Interviewer: The starting design is a nanobody: EVQLVESGGGLVQAGGSLRLSCAASGFTFDNAVLTWYRQAPGKEREWVAAIITGGFTDYADSVKGRFTISRDNSKNTVYLQMNSLKPEDTAVYYCNVKIKEGGRRWNSYWGQGTQVTVSS

Its target is dihydroneopterin aldolase from a Verrucomicrobiaceae bacterium: MSSSTTRRRNSAGFPPPTLSNSISTNPPASSSRRLSDRNSFPMQTPDTIEIRRLRVETHIGVPDEERAASQTLLVTIRMTPSQGFDGLADDISRTIDYYQVSLSIEALAAAKPRKLIETLATDIAGHLLENHPLSHVAITIEKHILPNTECVAVHIERAR

Predicted structure:
Amino acid sequence: MSSSTTRRRNSAGFPPPTLSNSISTNPPASSSRRLSDRNSFPMQTPDTIEIRRLRVETHIGVPDEERAASQTLLVTIRMTPSQGFDGLADDISRTIDYYQVSLSIEALAAAKPRKLIETLATDIAGHLLENHPLSHVAITIEKHILPNTECVAVHIERAR
Amino acid sequence: EVQLVESGGGLVQAGGSLRLSCAASGFTFDNAVLTWYRQAPGKEREWVAAIITGGFTDYADSVKGRFTISRDNSKNTVYLQMNSLKPEDTAVYYCNVKIKEGGRRWNSYWGQGTQVTVSS
Repeated sequence: MSSSTTRRRNSAGFPPPTLSNSISTNPPASSSRRLSDRNSFPMQTPDTIEIRRLRVETHIGVPDEERAASQTLLVTIRMTPSQGFDGLADDISRTIDYYQVSLSIEALAAAKPRKLIETLATDIAGHLLENHPLSHVAITIEKHILPNTECVAVHIERAR
Repeated sequence: EVQLVESGGGLVQAGGSLRLSCAASGFTFDNAVLTWYRQAPGKEREWVAAIITGGFTDYADSVKGRFTISRDNSKNTVYLQMNSLKPEDTAVYYCNVKIKEGGRRWNSYWGQGTQVTVSS
């Protein structure tokens, strides 16, 4: 039995220098699986396609005056196709057309004013799962609005 | 040149129905955003419904279940079927299209509007 929970202090009594360069890219919310199932190979991350920080124009914000003007949001989309990348035969019809996805997301963001970026995230996730053969999506939306931080961001994940 | 021609407005009793049409020309429907707005006297223009390429539709809460947006690609026409009309639906209804030309920002085009009046 070996479990390594090895975040130890140095013997000098100070915590080790932190490696808290936390790159905010959490892995997908796929959970590690127990190895008690004889059919299971749960540790492998599925194949994904990611569109990073797509610029979308939208009318967003709780105050009416803010929402009246168009704003740019940055949308990151990670998609897990229902079938992985093996067997594509270099054929775009067998995979997700990320250019068309990006165009549809820009259109969806432009189509409706919204108060909350959470609402846009859930609309995007629902749209993608309904219209593409995906088993999972992860959406991050960045809004660069507050003066004392780089951005406010929301993150959601949805599965089929 | 982008042109939008609206029709189908008129006077109707509460509980009645109307179908608005917006005939569009001068652009390709690739990734066009097709939208209905309305404006009652003395009020700000209000988003009502949208349809995008791929058929995604969405509605303002005040009209969900009563209004249906659709499109006929062979006629380049967007429709708004309005059922169970209420006096509060009285407004000028505007067709809007947003399109990207040459991959740039959305260019927005408006029709001249059609009056819908719902009497009680």

How does it sit?

Designer: Numbering each chain sequentially, binder Val33, Ala50, Ile52 and Trp106 cover a target helix around Ala107, Ala110 and Ala111. The complexes are models, so every binding outcome is a prediction. Each candidate alters the template, the best design so far. Swapped residues belong to the binder, and those they touch to the target.

Interviewer: Val33 covers those alanines, Phe56 touches Leu108 and His127, and Asp58 pairs with Lys112. Do Val33Phe, Phe56Leu and Asp58Glu enhance affinity?

Designer: No, predicted affinity falls sharply. No reliable pose emerges, though phenylalanine may be too bulky against the helix.

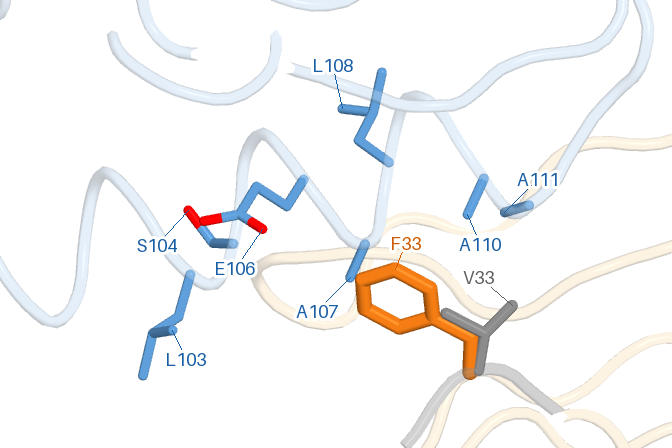
Val33Phe overlaid on the earlier pose near Ala107 and Ala111, with old side chain gray, new orange and target blue. Only one of the repeated predictions is pictured each time, with dashes for its possible hydrogen bonds; only those that persist from model to model count as bonds in the text.

Interviewer: Phe29 has no steady contact. With Phe29Val, Val33Ile and Phe56Thr, would binding strengthen?

Designer: No, predicted binding stays about the same. Ile33 covers the same alanines and Thr56 hydrogen-bonds to His127, while binder Ala50 loses Ala111.

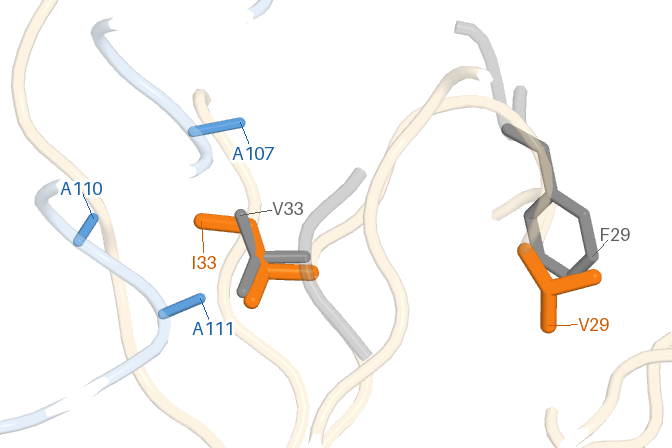
Val33Ile and Phe29Val, with target Ala107, Ala110 and Ala111.

Interviewer: Lys100 pairs with Glu106, and Trp106 lies against Glu106, Ala107 and Ala110. Do Lys100Tyr and Trp106Met loosen the hold?

Designer: Yes, the predicted hold is reduced. Tyr100 touches Glu106 without a salt bridge, and Met106 reaches only Ala110. Either loss could matter.

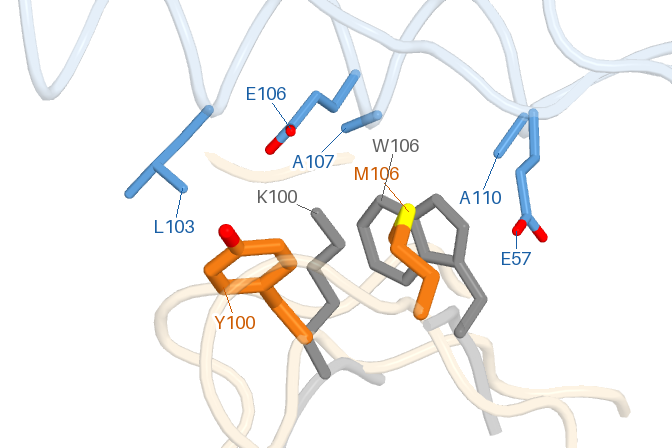
Trp106Met and Lys100Tyr, with target Glu106 and Ala110.

Interviewer: Asn31 grazes Leu103. How do Asn31Met, Asp58Met and Trp106Phe alter the interaction?

Designer: Its computed strength hardly changes. Met31 rests on Leu103, Met58 trades Lys112 for Ala111, and Phe106 keeps Glu106 and Ala110. New packing may offset the lost salt bridge.

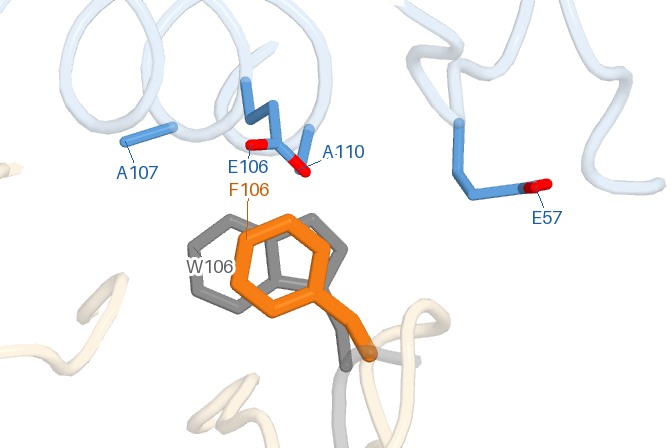
Trp106Phe, with target Glu106, Ala107 and Ala110.

Interviewer: Ala50 touches Ala111. Do Ala50Ile, Phe56Asn and Asp58Glu improve affinity?

Designer: No, predicted affinity diminishes. Ile50 adds Lys112, Asn56 hydrogen-bonds to Asn131, and Glu58 keeps the salt bridge. But binder Trp47 loses its hydrogen bond to Ala111's backbone, perhaps through crowding by Ile50.

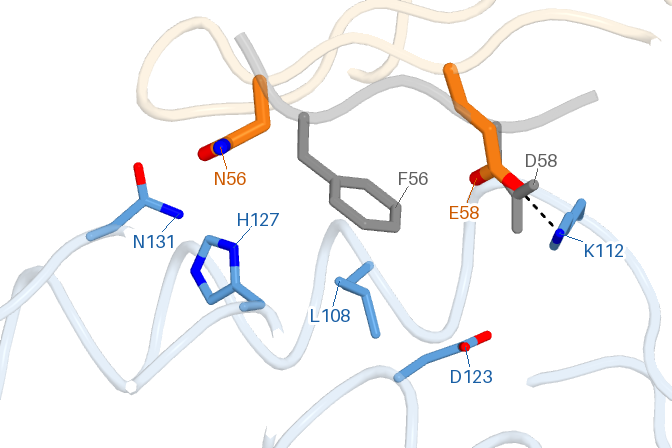
Asp58Glu and Phe56Asn, with target Lys112 and Asn131.

Interviewer: Ile52 rests on Ala107 and Leu108. Would Ala50Glu with Ile52Phe strengthen binding?

Designer: No, it is predicted to weaken greatly, with no dependable pose. A buried charge and a large ring could each disrupt this close, nonpolar fit.

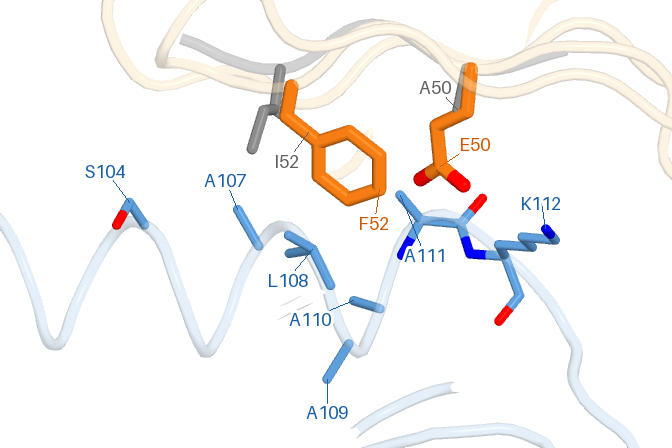
Ile52Phe and Ala50Glu overlaid on the earlier pose, with target Ala107, Leu108 and Ala111.

Interviewer: Thr35 skims Ala111, and Arg105 pairs with Glu57. Do Thr35Ser, Phe56Tyr and Arg105Ser reduce the hold?

Designer: No, the modelled hold is essentially unaffected. Ser35 still skims Ala111, and Tyr56 adds a hydrogen bond to Arg114, possibly compensating for the salt bridge Ser105 cannot make.

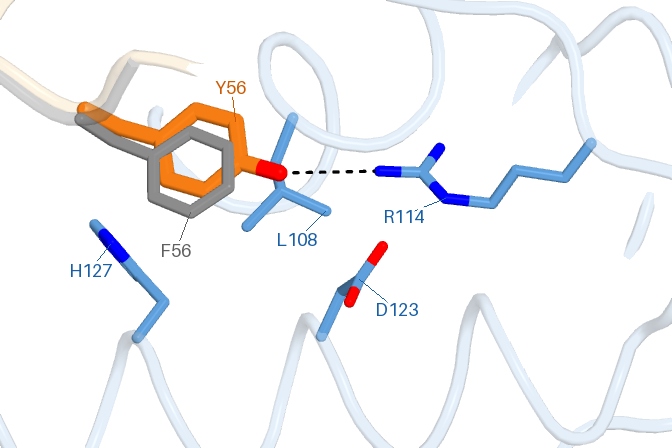
Phe56Tyr, with target Leu108, Arg114 and His127.

Interviewer: Back at the contacts with Leu103, Leu108 and His127, what do Asn31Gln, Ile52Leu and Phe56Tyr do?

Designer: They leave predicted binding about level. Gln31 has no stable partner, while Leu52 and Tyr56 preserve the old contacts, suggesting that similar side chains fit.

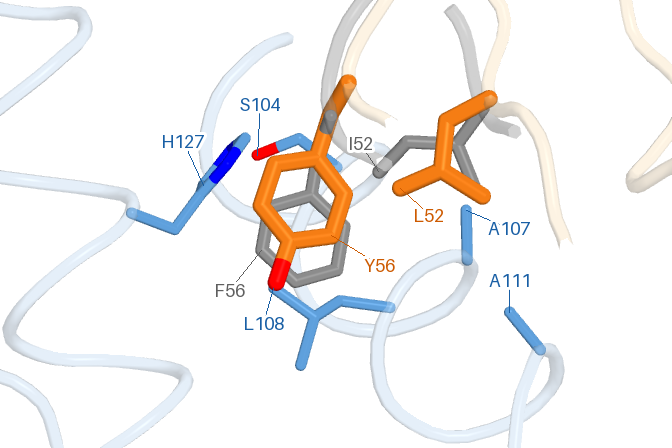
Ile52Leu and Phe56Tyr, with target Ala107, Leu108 and His127.

Interviewer: Gly54 brushes Asn131, and Lys98 brushes Ala110. Do Gly54Lys, Asp58Glu and Lys98Ala enhance affinity?

Designer: No, computed affinity drops steeply, and there is no trustworthy pose to explain why.

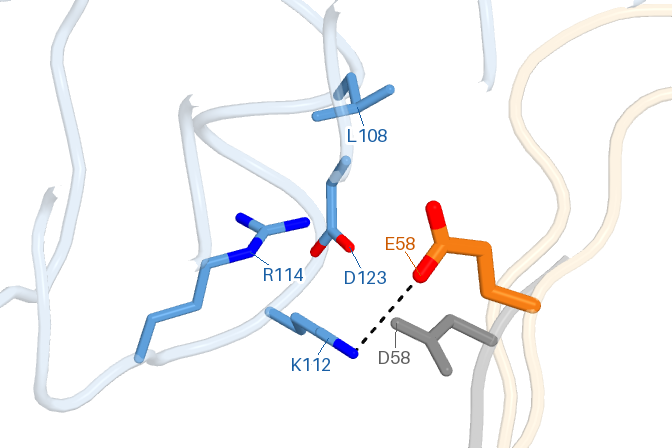
Asp58Glu, with target Lys112 and Asp123.

Interviewer: If the binder carried Gly54Gln and Lys98Met at those light contacts, plus Trp106His on the helix, would binding strengthen?

Designer: No, predicted binding is far weaker. Gln54 meets Ser104, Met98 brushes Ala110, and His106 keeps only Ala110. Losing tryptophan's breadth, glycine's flexibility or lysine's charge might be responsible.

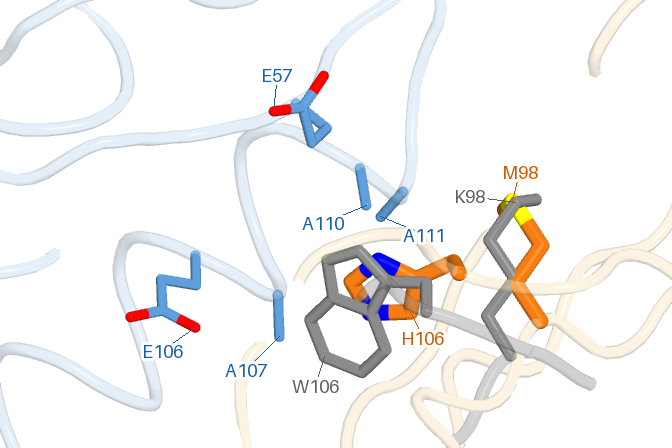
Trp106His and Lys98Met, with target Glu106 and Ala110.

Interviewer: At the contacts with the alanines, His127 and Glu57, do Val33Leu, Phe56Thr and Arg105Lys weaken the hold?

Designer: No, the expected hold is similar, although the pose shifts. Thr56 hardly reaches His127 and Lys105 loses Glu57, but Leu33 keeps the alanines, which may matter more.

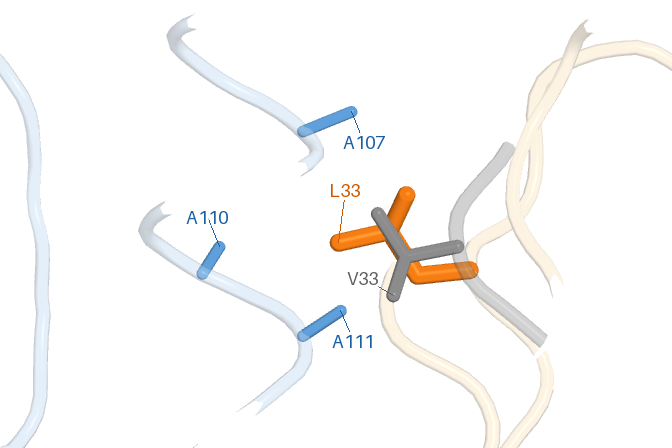
Val33Leu, with target Ala107, Ala110 and Ala111.

Interviewer: How do Phe56Thr and Arg105Gln change things, removing the ring on Leu108 and His127 and the charge facing Glu57?

Designer: The predicted interaction is enhanced, and this becomes the template. Thr56 hydrogen-bonds to His127, while Gln105 has no steady partner. That bond may help, though it also appears in an earlier candidate without a gain.

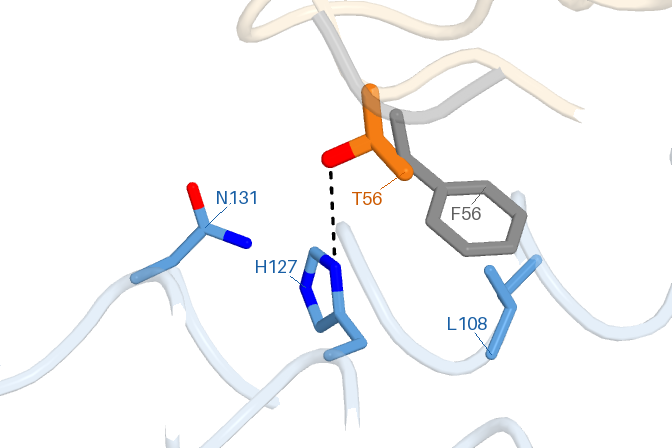
Phe56Thr, with target Leu108, His127 and Asn131.

Interviewer: Along the target helix, from Leu103 to Ala111, do Asn31Thr, Val33Ile and Ile52Pro raise affinity?

Designer: No, predicted affinity is greatly diminished, despite new contacts elsewhere. Ile33 keeps the alanines, but Thr31 sits free, Pro52 only grazes Ala107, and binder Thr56 loses its hydrogen bond. Proline probably removes useful packing and may distort the loop.

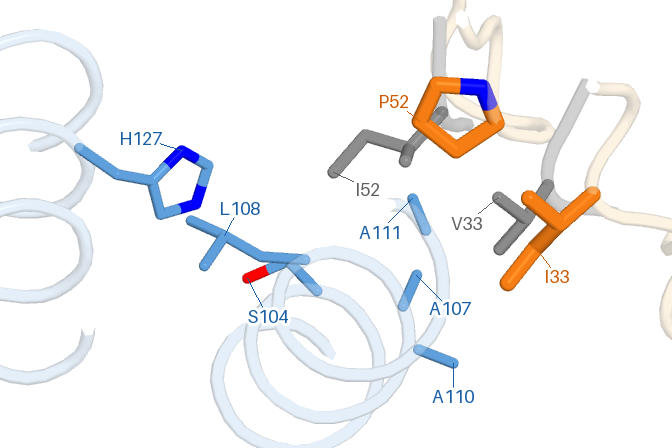
Val33Ile and Ile52Pro, with target Ala107, Leu108 and Ala111.

Interviewer: Arg104 sits near the similarly charged Arg55. Would Val33Ile with Arg104Phe bind more strongly?

Designer: No, modelled binding is comparable. Phe104 lies against Arg55, Val56, Glu57 and Thr72. However, binder Ala50 loses Ala111 and binder Glu44 approaches target Asp64, possibly cancelling any benefit.

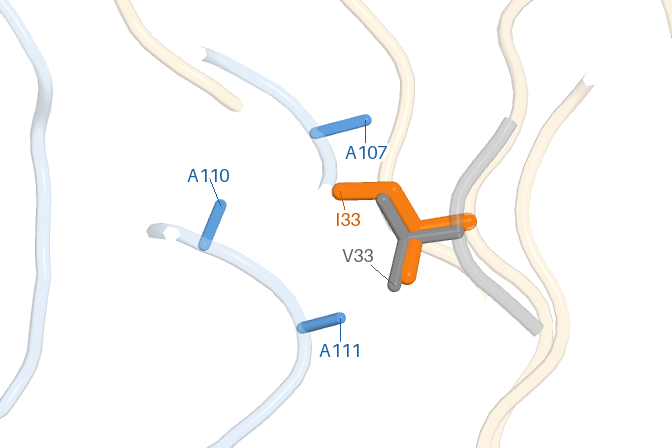
Val33Ile, with target Ala107, Ala110 and Ala111.

Interviewer: At the contacts with Leu108, Lys112 and Ala110, do Ile52Val, Asp58Asn and Lys98Arg reduce the hold?

Designer: Yes, the predicted hold is much reduced. Without a credible pose, the cause stays unclear.

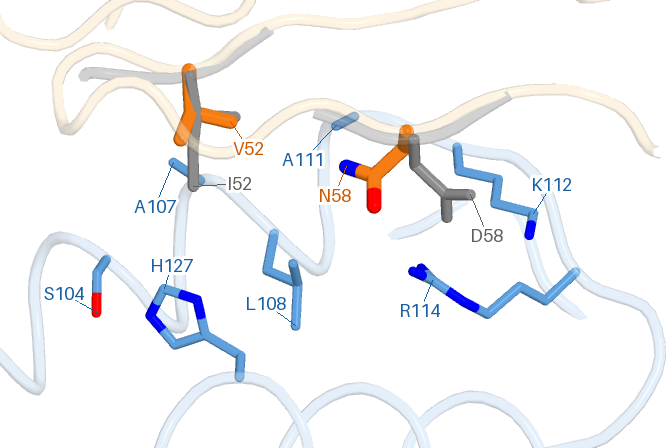
Asp58Asn and Ile52Val overlaid on the earlier pose, with target Leu108 and Lys112.

Interviewer: Thr53 and Gly55 lack steady contacts, and Arg104 still faces Arg55. How do Thr53Pro, Gly55Asp and Arg104Phe affect the interaction?

Designer: It is predicted to strengthen, so all three enter the template. Pro53 grazes Ala107, Asp55 stays free, and Phe104 rests on Arg55 and Glu57. Binder Trp106 gains a backbone hydrogen bond with Glu57. Relieved repulsion and a stiffer loop may both contribute.

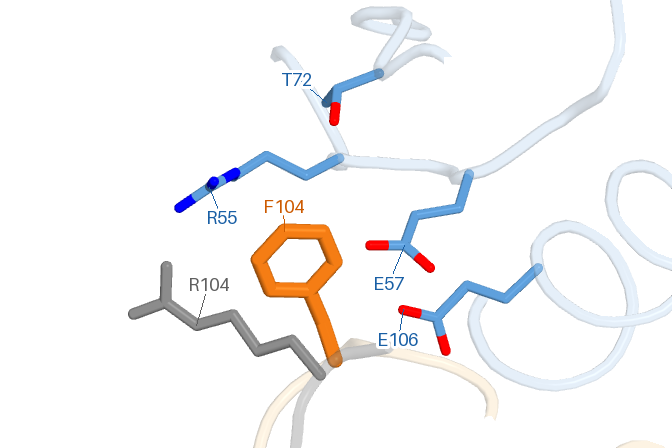
Arg104Phe, with target Arg55, Glu57 and Thr72.

Interviewer: Phe29 remains unengaged, Thr35 skims Ala111, and Gln105 now touches Glu57. Do Phe29Ile, Thr35Ile and Gln105Arg enhance affinity?

Designer: Yes, predicted affinity rises, making this the template. Ile29 has no steady contact, Ile35 settles against Ala111, and Arg105 restores the Glu57 salt bridge. Binder Lys98 also hydrogen-bonds to Ala110's backbone. Added packing and polar contacts plausibly share the credit.

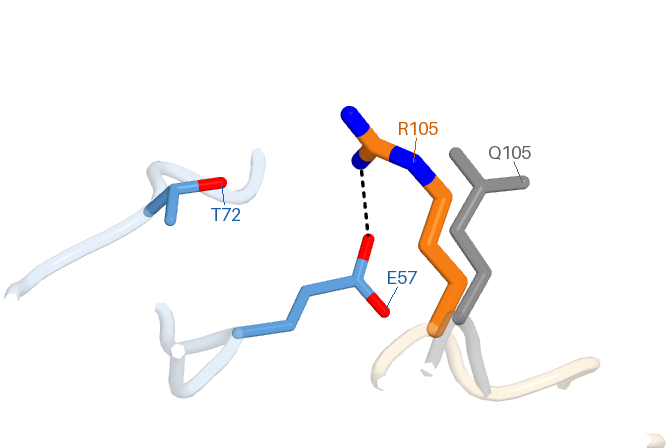
Gln105Arg, with target Glu57 and Thr72.

Interviewer: Which design is best overall?

Designer: That one, predicted to bind far better than the start: EVQLVESGGGLVQAGGSLRLSCAASGFTIDNAVLIWYRQAPGKEREWVAAIIPGDTTDYADSVKGRFTISRDNSKNTVYLQMNSLKPEDTAVYYCNVKIKEGGFRWNSYWGQGTQVTVSS

It carries Phe29Ile, Thr35Ile, Thr53Pro, Gly55Asp, Phe56Thr and Arg104Phe, and its interface is confidently modelled.

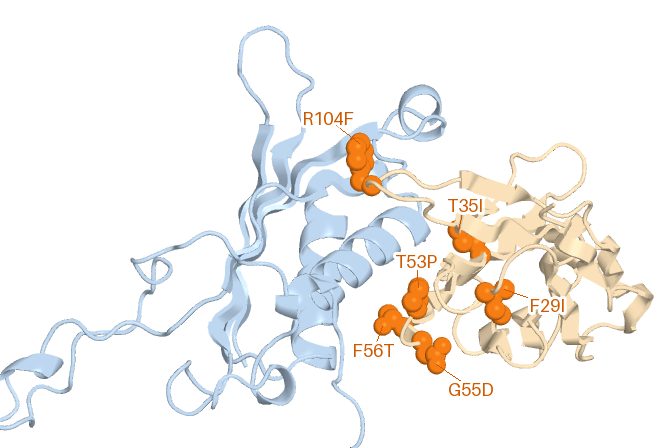
The final complex, target pale blue and binder pale orange, with changed side chains as orange spheres.

Interviewer: What does this target want from a binder?

Designer: The predictions favor aliphatic side chains against its alanine-rich helix: binder Val33, Ile35, Ile52 and a small Ala50. Isoleucine or leucine appears tolerable at 33, as does leucine at 52. Binder Trp47 bonds to the helix backbone, and position 106 seems to need a large hydrophobic ring.

Around that core, they favor binder Asp58, Lys100 and Arg105 opposite target Lys112, Glu106 and Glu57, although some candidates lose the bridge at 58 or 105 without harm. Binder Thr56 and Phe104 accompany gains, but only in certain combinations.

Candidates fare poorly with phenylalanine at 33 or 52, proline or valine at 52, larger residues at 50, or replacements for Gly54 or Lys98. Those swaps all come with others, so each is a suspect to avoid rather than a proven cause.